# Editing a nanobody against an Acb2/Tad1 hairpin domain

Our target was an Acb2/Tad1 hairpin domain-containing protein from Pseudomonadota.

Target sequence: MKEQHAKIKGYRDLSADEIALMNEGKDLAQKVGEFVGKLEAAEFAKSNLEVPDKRWLAIGKTDLQKGFMAVIRSIAKPTTF

Starting nanobody, numbered sequentially along the chain: QVQLVESGGGLVQPGGRLRLSCAASGFTIKYYRLQWYRQSPGTERELVAAIFGSDGTADYGDSVKGRFTISRDNAKTTVYLEMNSLKPEDTATYYCSAKGFFGQYWGRGTQVTVSS

Folding the sequences together gives this model.
Amino acid sequence: MKEQHAKIKGYRDLSADEIALMNEGKDLAQKVGEFVGKLEAAEFAKSNLEVPDKRWLAIGKTDLQKGFMAVIRSIAKPTTF
Amino acid sequence: QVQLVESGGGLVQPGGRLRLSCAASGFTIKYYRLQWYRQSPGTERELVAAIFGSDGTADYGDSVKGRFTISRDNAKTTVYLEMNSLKPEDTATYYCSAKGFFGQYWGRGTQVTVSS
Repeated sequence: MKEQHAKIKGYRDLSADEIALMNEGKDLAQKVGEFVGKLEAAEFAKSNLEVPDKRWLAIGKTDLQKGFMAVIRSIAKPTTF
Repeated sequence: QVQLVESGGGLVQPGGRLRLSCAASGFTIKYYRLQWYRQSPGTERELVAAIFGSDGTADYGDSVKGRFTISRDNAKTTVYLEMNSLKPEDTATYYCSAKGFFGQYWGRGTQVTVSS
């Protein structure tokens, strides 16, 4: 068996259920990211759509990225934080 | 591991047609902004077309509007670029890209040459 790389990075082996939950969380994060991406693209939208406030959007994007990373990481229960 | 692999490039005469494919693996394309870029020697990459994986909303560069169509098949995890009325100016390396919430992935490119 030559599958040692994941174990030496301070992560434990994950169950199939834990992997499935982490993947579900990643999919949810990408869906949220798509919405944020559409708002970012709206700055070049036609005249009948107001451009979102860039400062609030940047703050919200960063907070959502951090939040999803933390929630997904909680499933892995890392032993070496 | 995320991977994007383009295919379908080649040599075609002006006015011809070509269909590019981009096979994605290692992720679900549904919530990504899927993109085709192109680059000619001595120029910067330019966005050719983009499509949101979830609802299929598409955008095109001005030079290709009306001639190119981007689409995707979420079940096959594949993105397409239908290129019609090809011009010598469309000669470039075409790159597939997927832009997600945490980063952007790139393919290796496929060559399209429009020449007599």

Every structure and binding effect you will meet here came from computation, with no laboratory measurement behind it.

## Step 1: Phe52Ser and Gly53Gln

Next to the starting design, our baseline, the Phe52Ser and Gly53Gln variant was predicted to bind worse. In the binder's CDR2 loop, Phe52 had rested against target Glu34 and Lys38, while Gly53 had grazed Glu34. The variant could not be placed reliably. Removing the ring or crowding its neighbour might explain that, and we kept the baseline.

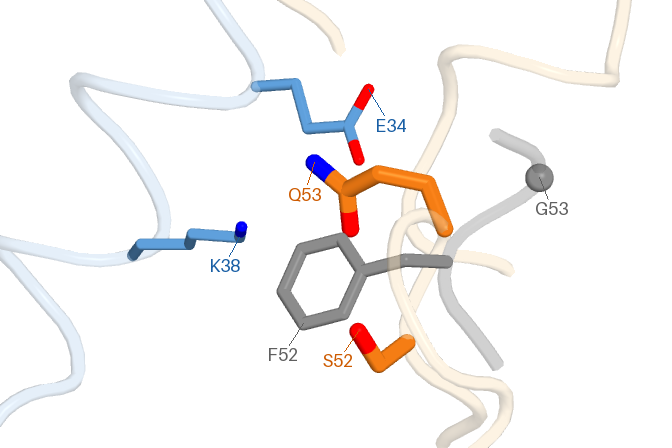
Phe52Ser and Gly53Gln beside target Glu34 and Lys38, with old side chains gray, new ones orange and target residues blue. These views use one predicted model apiece and draw its polar contacts as dashes; the text goes by what most predictions agree on, which may be fewer bonds.

## Step 2: Gly100Lys and Phe102Tyr

Carrying Gly100Lys and Phe102Tyr, the binder formed a weaker predicted interaction than the baseline. In CDR3, Gly100 had brushed target Gln30, and Phe102 had lain against Ala29, Gln65 and Met69. The new arrangement was uncertain. A hydroxyl may suit that partly greasy patch poorly, but the added lysine could equally have been responsible.

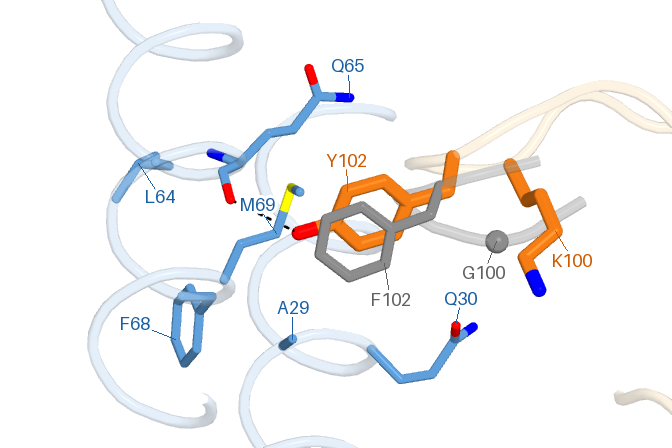
Gly100Lys and Phe102Tyr, with target Ala29, Gln30, Gln65 and Met69.

## Step 3: Phe52Asn and Phe102Tyr

The Phe52Asn and Phe102Tyr variant behaved as a compromised binder in the prediction, with no dependable binding position. Asparagine offered less surface than phenylalanine to target Glu34 and Lys38, and tyrosine again added polarity where the ring had met Met69. Notice that we still could not separate Tyr102 from its companion edit.

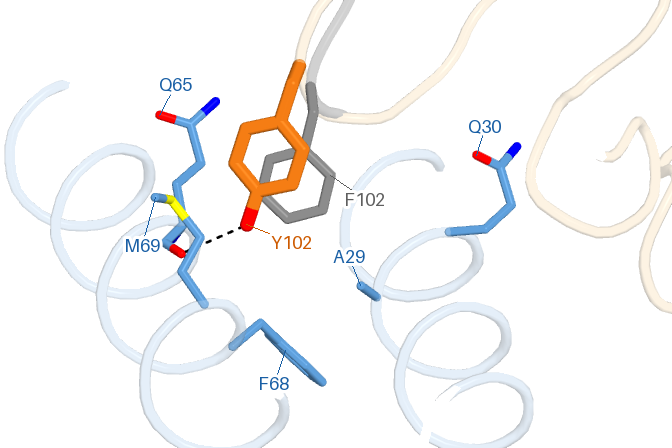
Phe102Tyr near target Ala29, Gln65 and Met69.

## Step 4: Arg33Tyr and Phe101Leu

With Arg33Tyr and Phe101Leu, the nanobody was predicted to bind better than the baseline. In CDR1, Arg33 had lacked a steady partner, whereas Tyr33 leaned on target Ala41.

In CDR3, Phe101 had touched target Gly33, Val36, Lys61, Leu64 and Gln65, with backbone hydrogen bonds to Gln30 and Gln65. Leu101 nestled against Ala29, Gly33, Leu64 and Gln65, retaining the Gln65 bond. Elsewhere, binder Lys99 gained a salt bridge to Glu40, while binder Asp55 lost its bridge to Lys38.

Leucine may have fitted this largely nonpolar site more comfortably, or the tyrosine may have supplied the gain. Both edits entered the baseline.

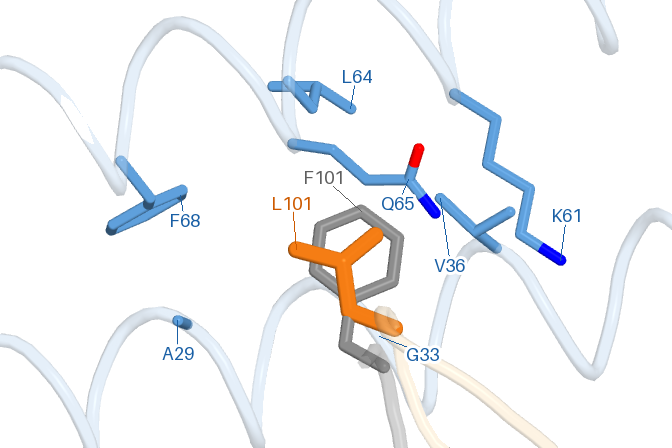
Phe101Leu among target Ala29, Gly33, Val36, Lys61, Leu64 and Gln65.

## Step 5: Tyr31Lys and Phe102Gly

Carrying Tyr31Lys and Phe102Gly, the binder made a far weaker predicted interaction than this new baseline. Its Tyr31, in CDR1, had covered target Gln30 and Lys31, and its Phe102 had covered Gln65 and Met69. With both rings gone, no trustworthy arrangement emerged. Glycine has no side chain to bury, which plausibly contributed.

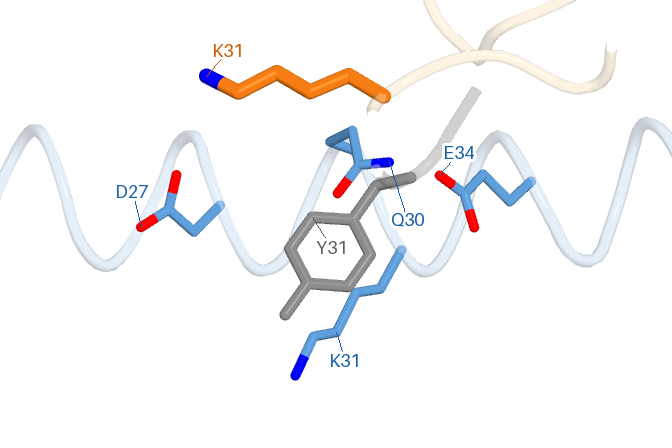
Tyr31Lys near target Asp27, Gln30 and Lys31.

## Step 6: Lys99Asp and Leu101Thr

The Lys99Asp and Leu101Thr variant behaved as a severely compromised binder in the model, and its placement was unresolved. Think about the chemistry in CDR3: aspartate put a negative charge where lysine had paired with target Glu40, and threonine offered a smaller, more polar group to the site around Leu64. Either could have hurt.

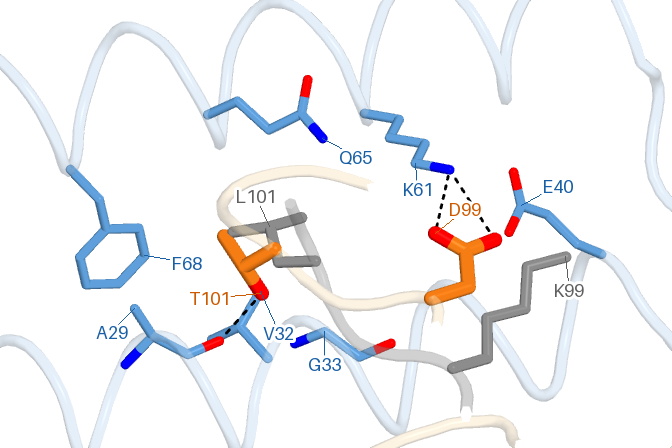
Lys99Asp and Leu101Thr, with target Ala29, Gly33, Glu40 and Gln65.

## Step 7: Tyr32Leu and Lys99Thr

Next to the baseline, the Tyr32Leu and Lys99Thr variant was predicted to bind about equally well. In CDR1, Tyr32 had only skimmed target Gln30 and Glu34, while Leu32 settled against Gln30. Thr99 gave up the Glu40 salt bridge and found no lasting partner. Either that bridge mattered little or the leucine compensated. Neither edit was kept.

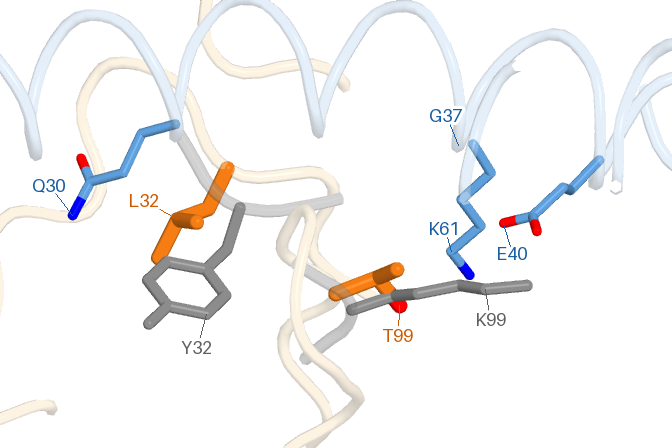
Tyr32Leu and Lys99Thr, with target Gln30, Gly37 and Glu40.

## Step 8: Phe52Arg and Lys99Asn

Carrying Phe52Arg and Lys99Asn, the binder roughly matched the baseline's predicted interaction. Arg52 traded the ring's packing for a positive charge close to target Lys38. Asn99 touched target Gly37 and replaced the Glu40 salt bridge with a hydrogen bond.

In the framework, binder Tyr37 and Leu47 engaged target Phe44, while Asp59 let go of it and Asp62 lost a salt bridge to target Lys46. Gains and losses may have cancelled, and the baseline stood.

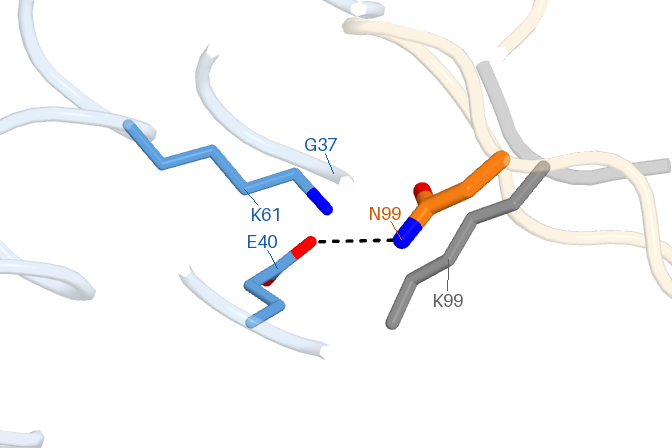
Lys99Asn beside target Gly37, Glu40 and Lys61.

## Step 9: Phe52Leu and Phe102Leu

The Phe52Leu and Phe102Leu variant behaved as a poorer binder in the prediction, without a convincing fit. The rings had met target Glu34 and Lys38 from CDR2, and Gln65 and Met69 from CDR3. Leucine preserved their greasiness, so size or flatness probably mattered at one site or both.

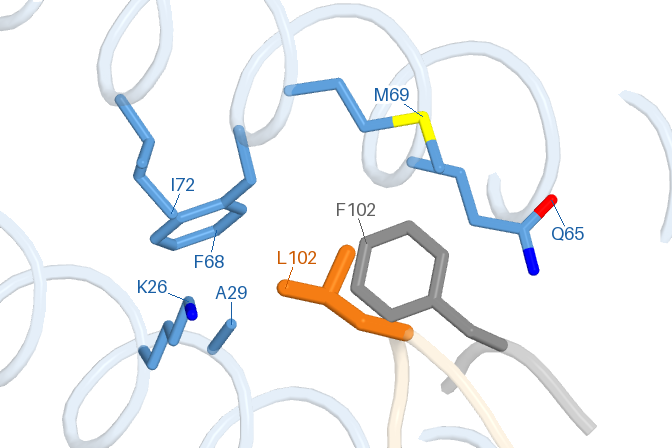
Phe102Leu near target Gln65, Phe68 and Met69.

## Step 10: Phe52Tyr

Next to the baseline, the Phe52Tyr variant was predicted to bind worse. The edit merely added a hydroxyl to the ring lying on target Glu34 and Lys38, yet the complex became uncertain. The contacts did not explain why, and phenylalanine stayed.

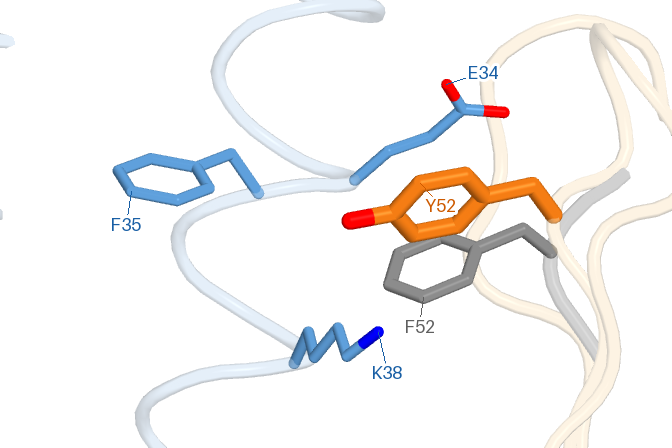
Phe52Tyr beside target Glu34, Phe35 and Lys38.

## Step 11: Tyr31Arg and Gln104Glu

Carrying Tyr31Arg and Gln104Glu, the binder formed a stronger predicted interaction than the baseline. Where Tyr31 had touched target Gln30 and Lys31, Arg31 reached Gln30 and Asp27. Position 104, in CDR3, made no steady contact before or after. Binder Tyr33 shifted from target Ala41 toward Glu34 and Lys38, and binder Tyr37 took over from Asp59 against Phe44.

A positive charge near acidic Asp27 is an appealing explanation, though lysine here had not offset the loss of Phe102 in step 5. We carried both edits forward, unable to credit either alone.

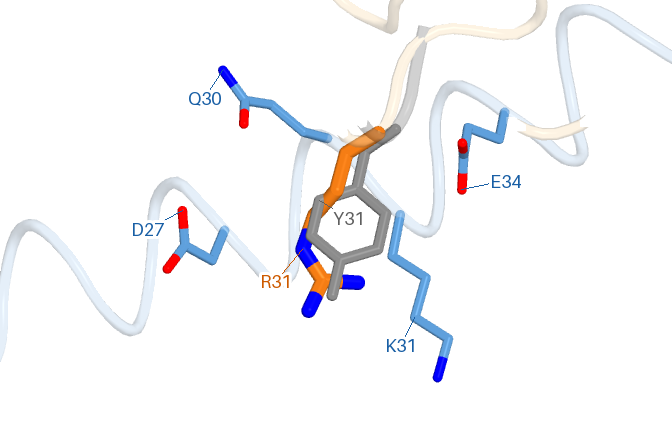
Tyr31Arg beside target Asp27, Gln30 and Lys31.

## Step 12: Tyr33Gly and Leu101Thr

The Tyr33Gly and Leu101Thr variant behaved as a badly compromised binder in the model, with no reliable placement. Binder Tyr33 had spanned target Glu34, Gly37 and Lys38, while Leu101 had sat among target Ala29, Gly33, Leu64, Gln65 and Phe68. Shrinking both probably removed too much buried surface.

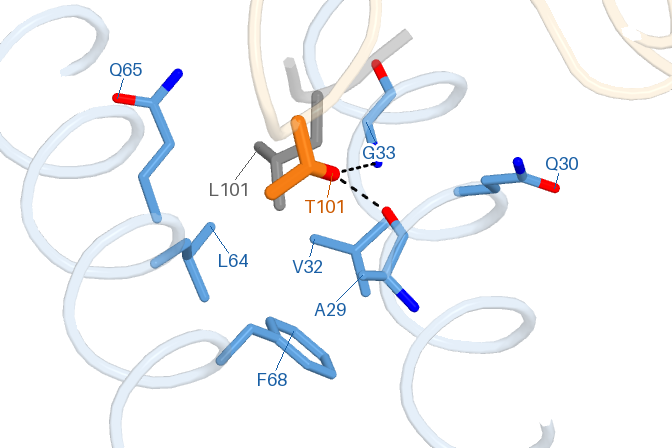
Leu101Thr among target Ala29, Gly33, Leu64, Gln65 and Phe68.

## Step 13: Lys30Arg

Next to the baseline, the Lys30Arg variant was predicted to bind about as well. This CDR1 residue went from brushing target Gln30 to brushing Glu34, while binder Glu104 came near the similarly charged Glu40. Swapping one long, positive side chain for another at such a light contact apparently mattered little, so lysine remained.

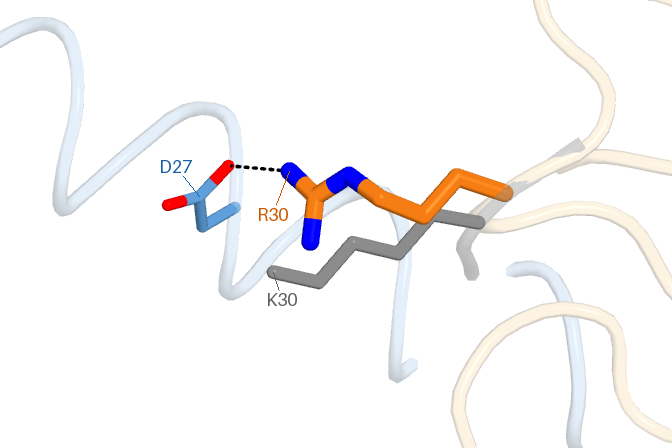
Lys30Arg with target Asp27.

## Step 14: Gly100Asp

Carrying Gly100Asp, the binder formed a stronger predicted interaction, and this variant became the baseline. Gly100 had grazed target Gly33 and Lys61, yet Asp100 had no steady partner. Binder Arg31 exchanged packing on target Gln30 for a hydrogen bond, and Phe52 slipped off Lys38. Aspartate may have acted indirectly on the shape of CDR3, but the contacts left the cause open.

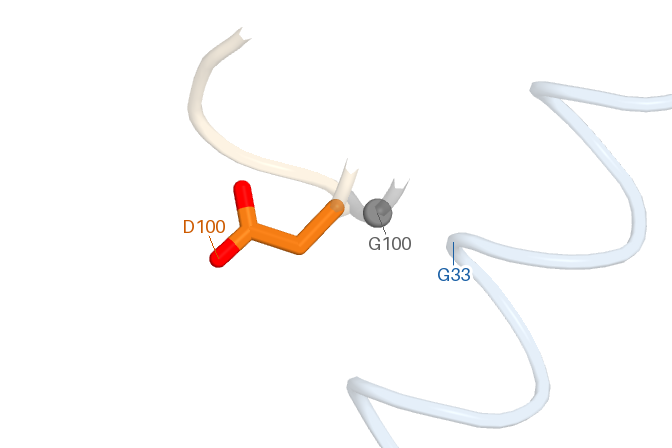
Gly100Asp near target Gly33.

## Step 15: Tyr32Gln

The Tyr32Gln variant behaved as a greatly compromised binder in the prediction and could not be positioned with confidence. Tyr32 had scarcely met target Gln30 and Glu34, so lost contacts explain little. Recall that leucine was tolerated in step 7, alongside another edit. A bulky, hydrophobic residue here may support the binder's own loops.

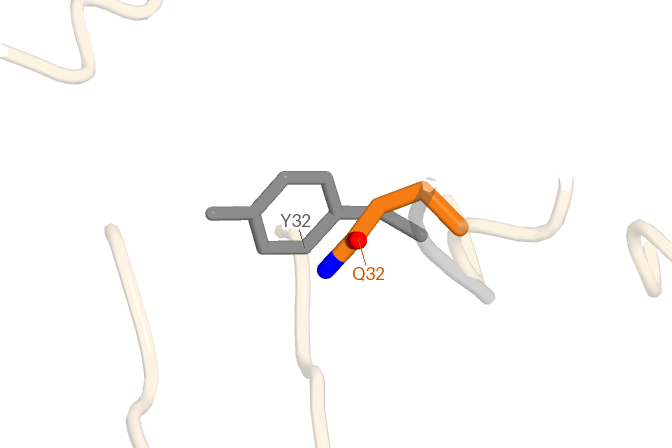
Tyr32Gln, with no target residue close enough to be drawn.

## Step 16: Phe52Tyr and Gly103Phe

Next to the baseline, the Phe52Tyr and Gly103Phe variant was predicted to bind better, and both edits were kept. Tyr52 lay against target Glu34 and regained Lys38, while position 103, in CDR3, had no steady target contact either way. Binder Arg31 packed against Lys26 and Gln30, giving up its hydrogen bond. Binder Asp59 lost a salt bridge to Lys38, and Asp55 approached the similarly charged Glu34.

Remember that Phe52Tyr alone had lowered predicted binding in step 10. Phe103 or the edits adopted in between may have changed what this position could accommodate.

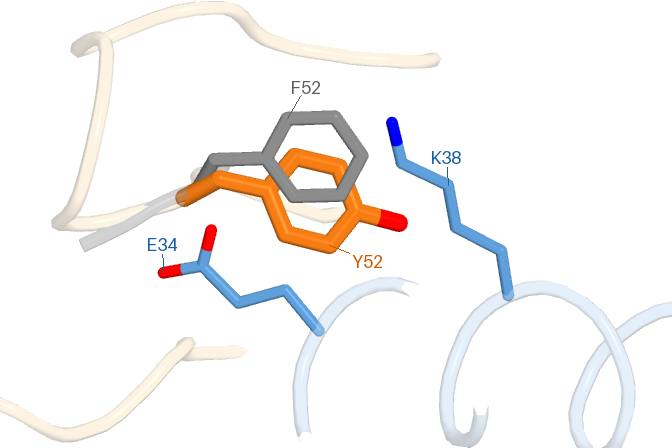
Phe52Tyr beside target Glu34 and Lys38.

## The resulting design

That brought us to the best design, with a confidently modelled interface and far better predicted binding than the start. It carried Tyr31Arg, Arg33Tyr, Phe52Tyr, Gly100Asp, Phe101Leu, Gly103Phe and Gln104Glu.

Final sequence: QVQLVESGGGLVQPGGRLRLSCAASGFTIKRYYLQWYRQSPGTERELVAAIYGSDGTADYGDSVKGRFTISRDNAKTTVYLEMNSLKPEDTATYYCSAKDLFFEYWGRGTQVTVSS

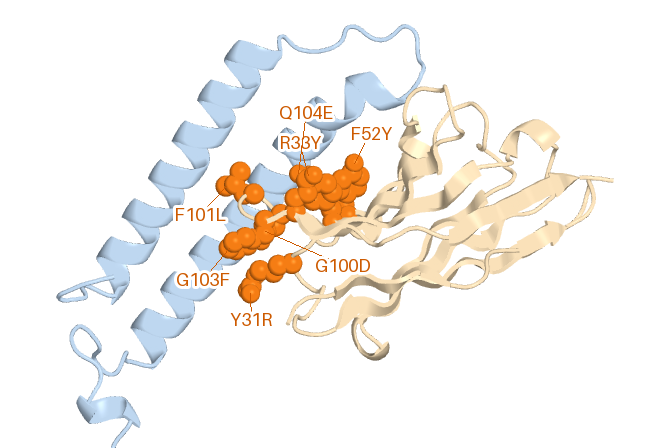
The whole final complex, with the target pale blue, the binder pale orange and side chains that differ from the start as orange spheres.

## What this target wants

So what did the predictions favor? In CDR3, they favored hydrophobic side chains: leucine at 101 against target Val32, Gly33, Leu64 and Phe68, with a backbone hydrogen bond to Gln65, and phenylalanine at 102 against Gln65 and Met69. Aspartate at 100 helped without a steady contact.

In CDR1, the preferred design had arginine at 31, forming a salt bridge with target Asp27, and tyrosine at 33, covering Glu34 and Gly37. In CDR2, an aromatic ring at 52 lay on Glu34 and Lys38, with the choice of ring depending on context, while Gly53 and Ser54 hydrogen-bonded to Glu34. Framework Tyr37, Arg45 and Leu47 gathered around target Phe44, though none was edited.

The predictions argued most directly against glutamine at binder position 32. With the caution that these came from paired edits, they also disfavored threonine at 101, replacing Phe102, glycine at 33, aspartate at 99, lysine at 100, and serine, asparagine or leucine at 52.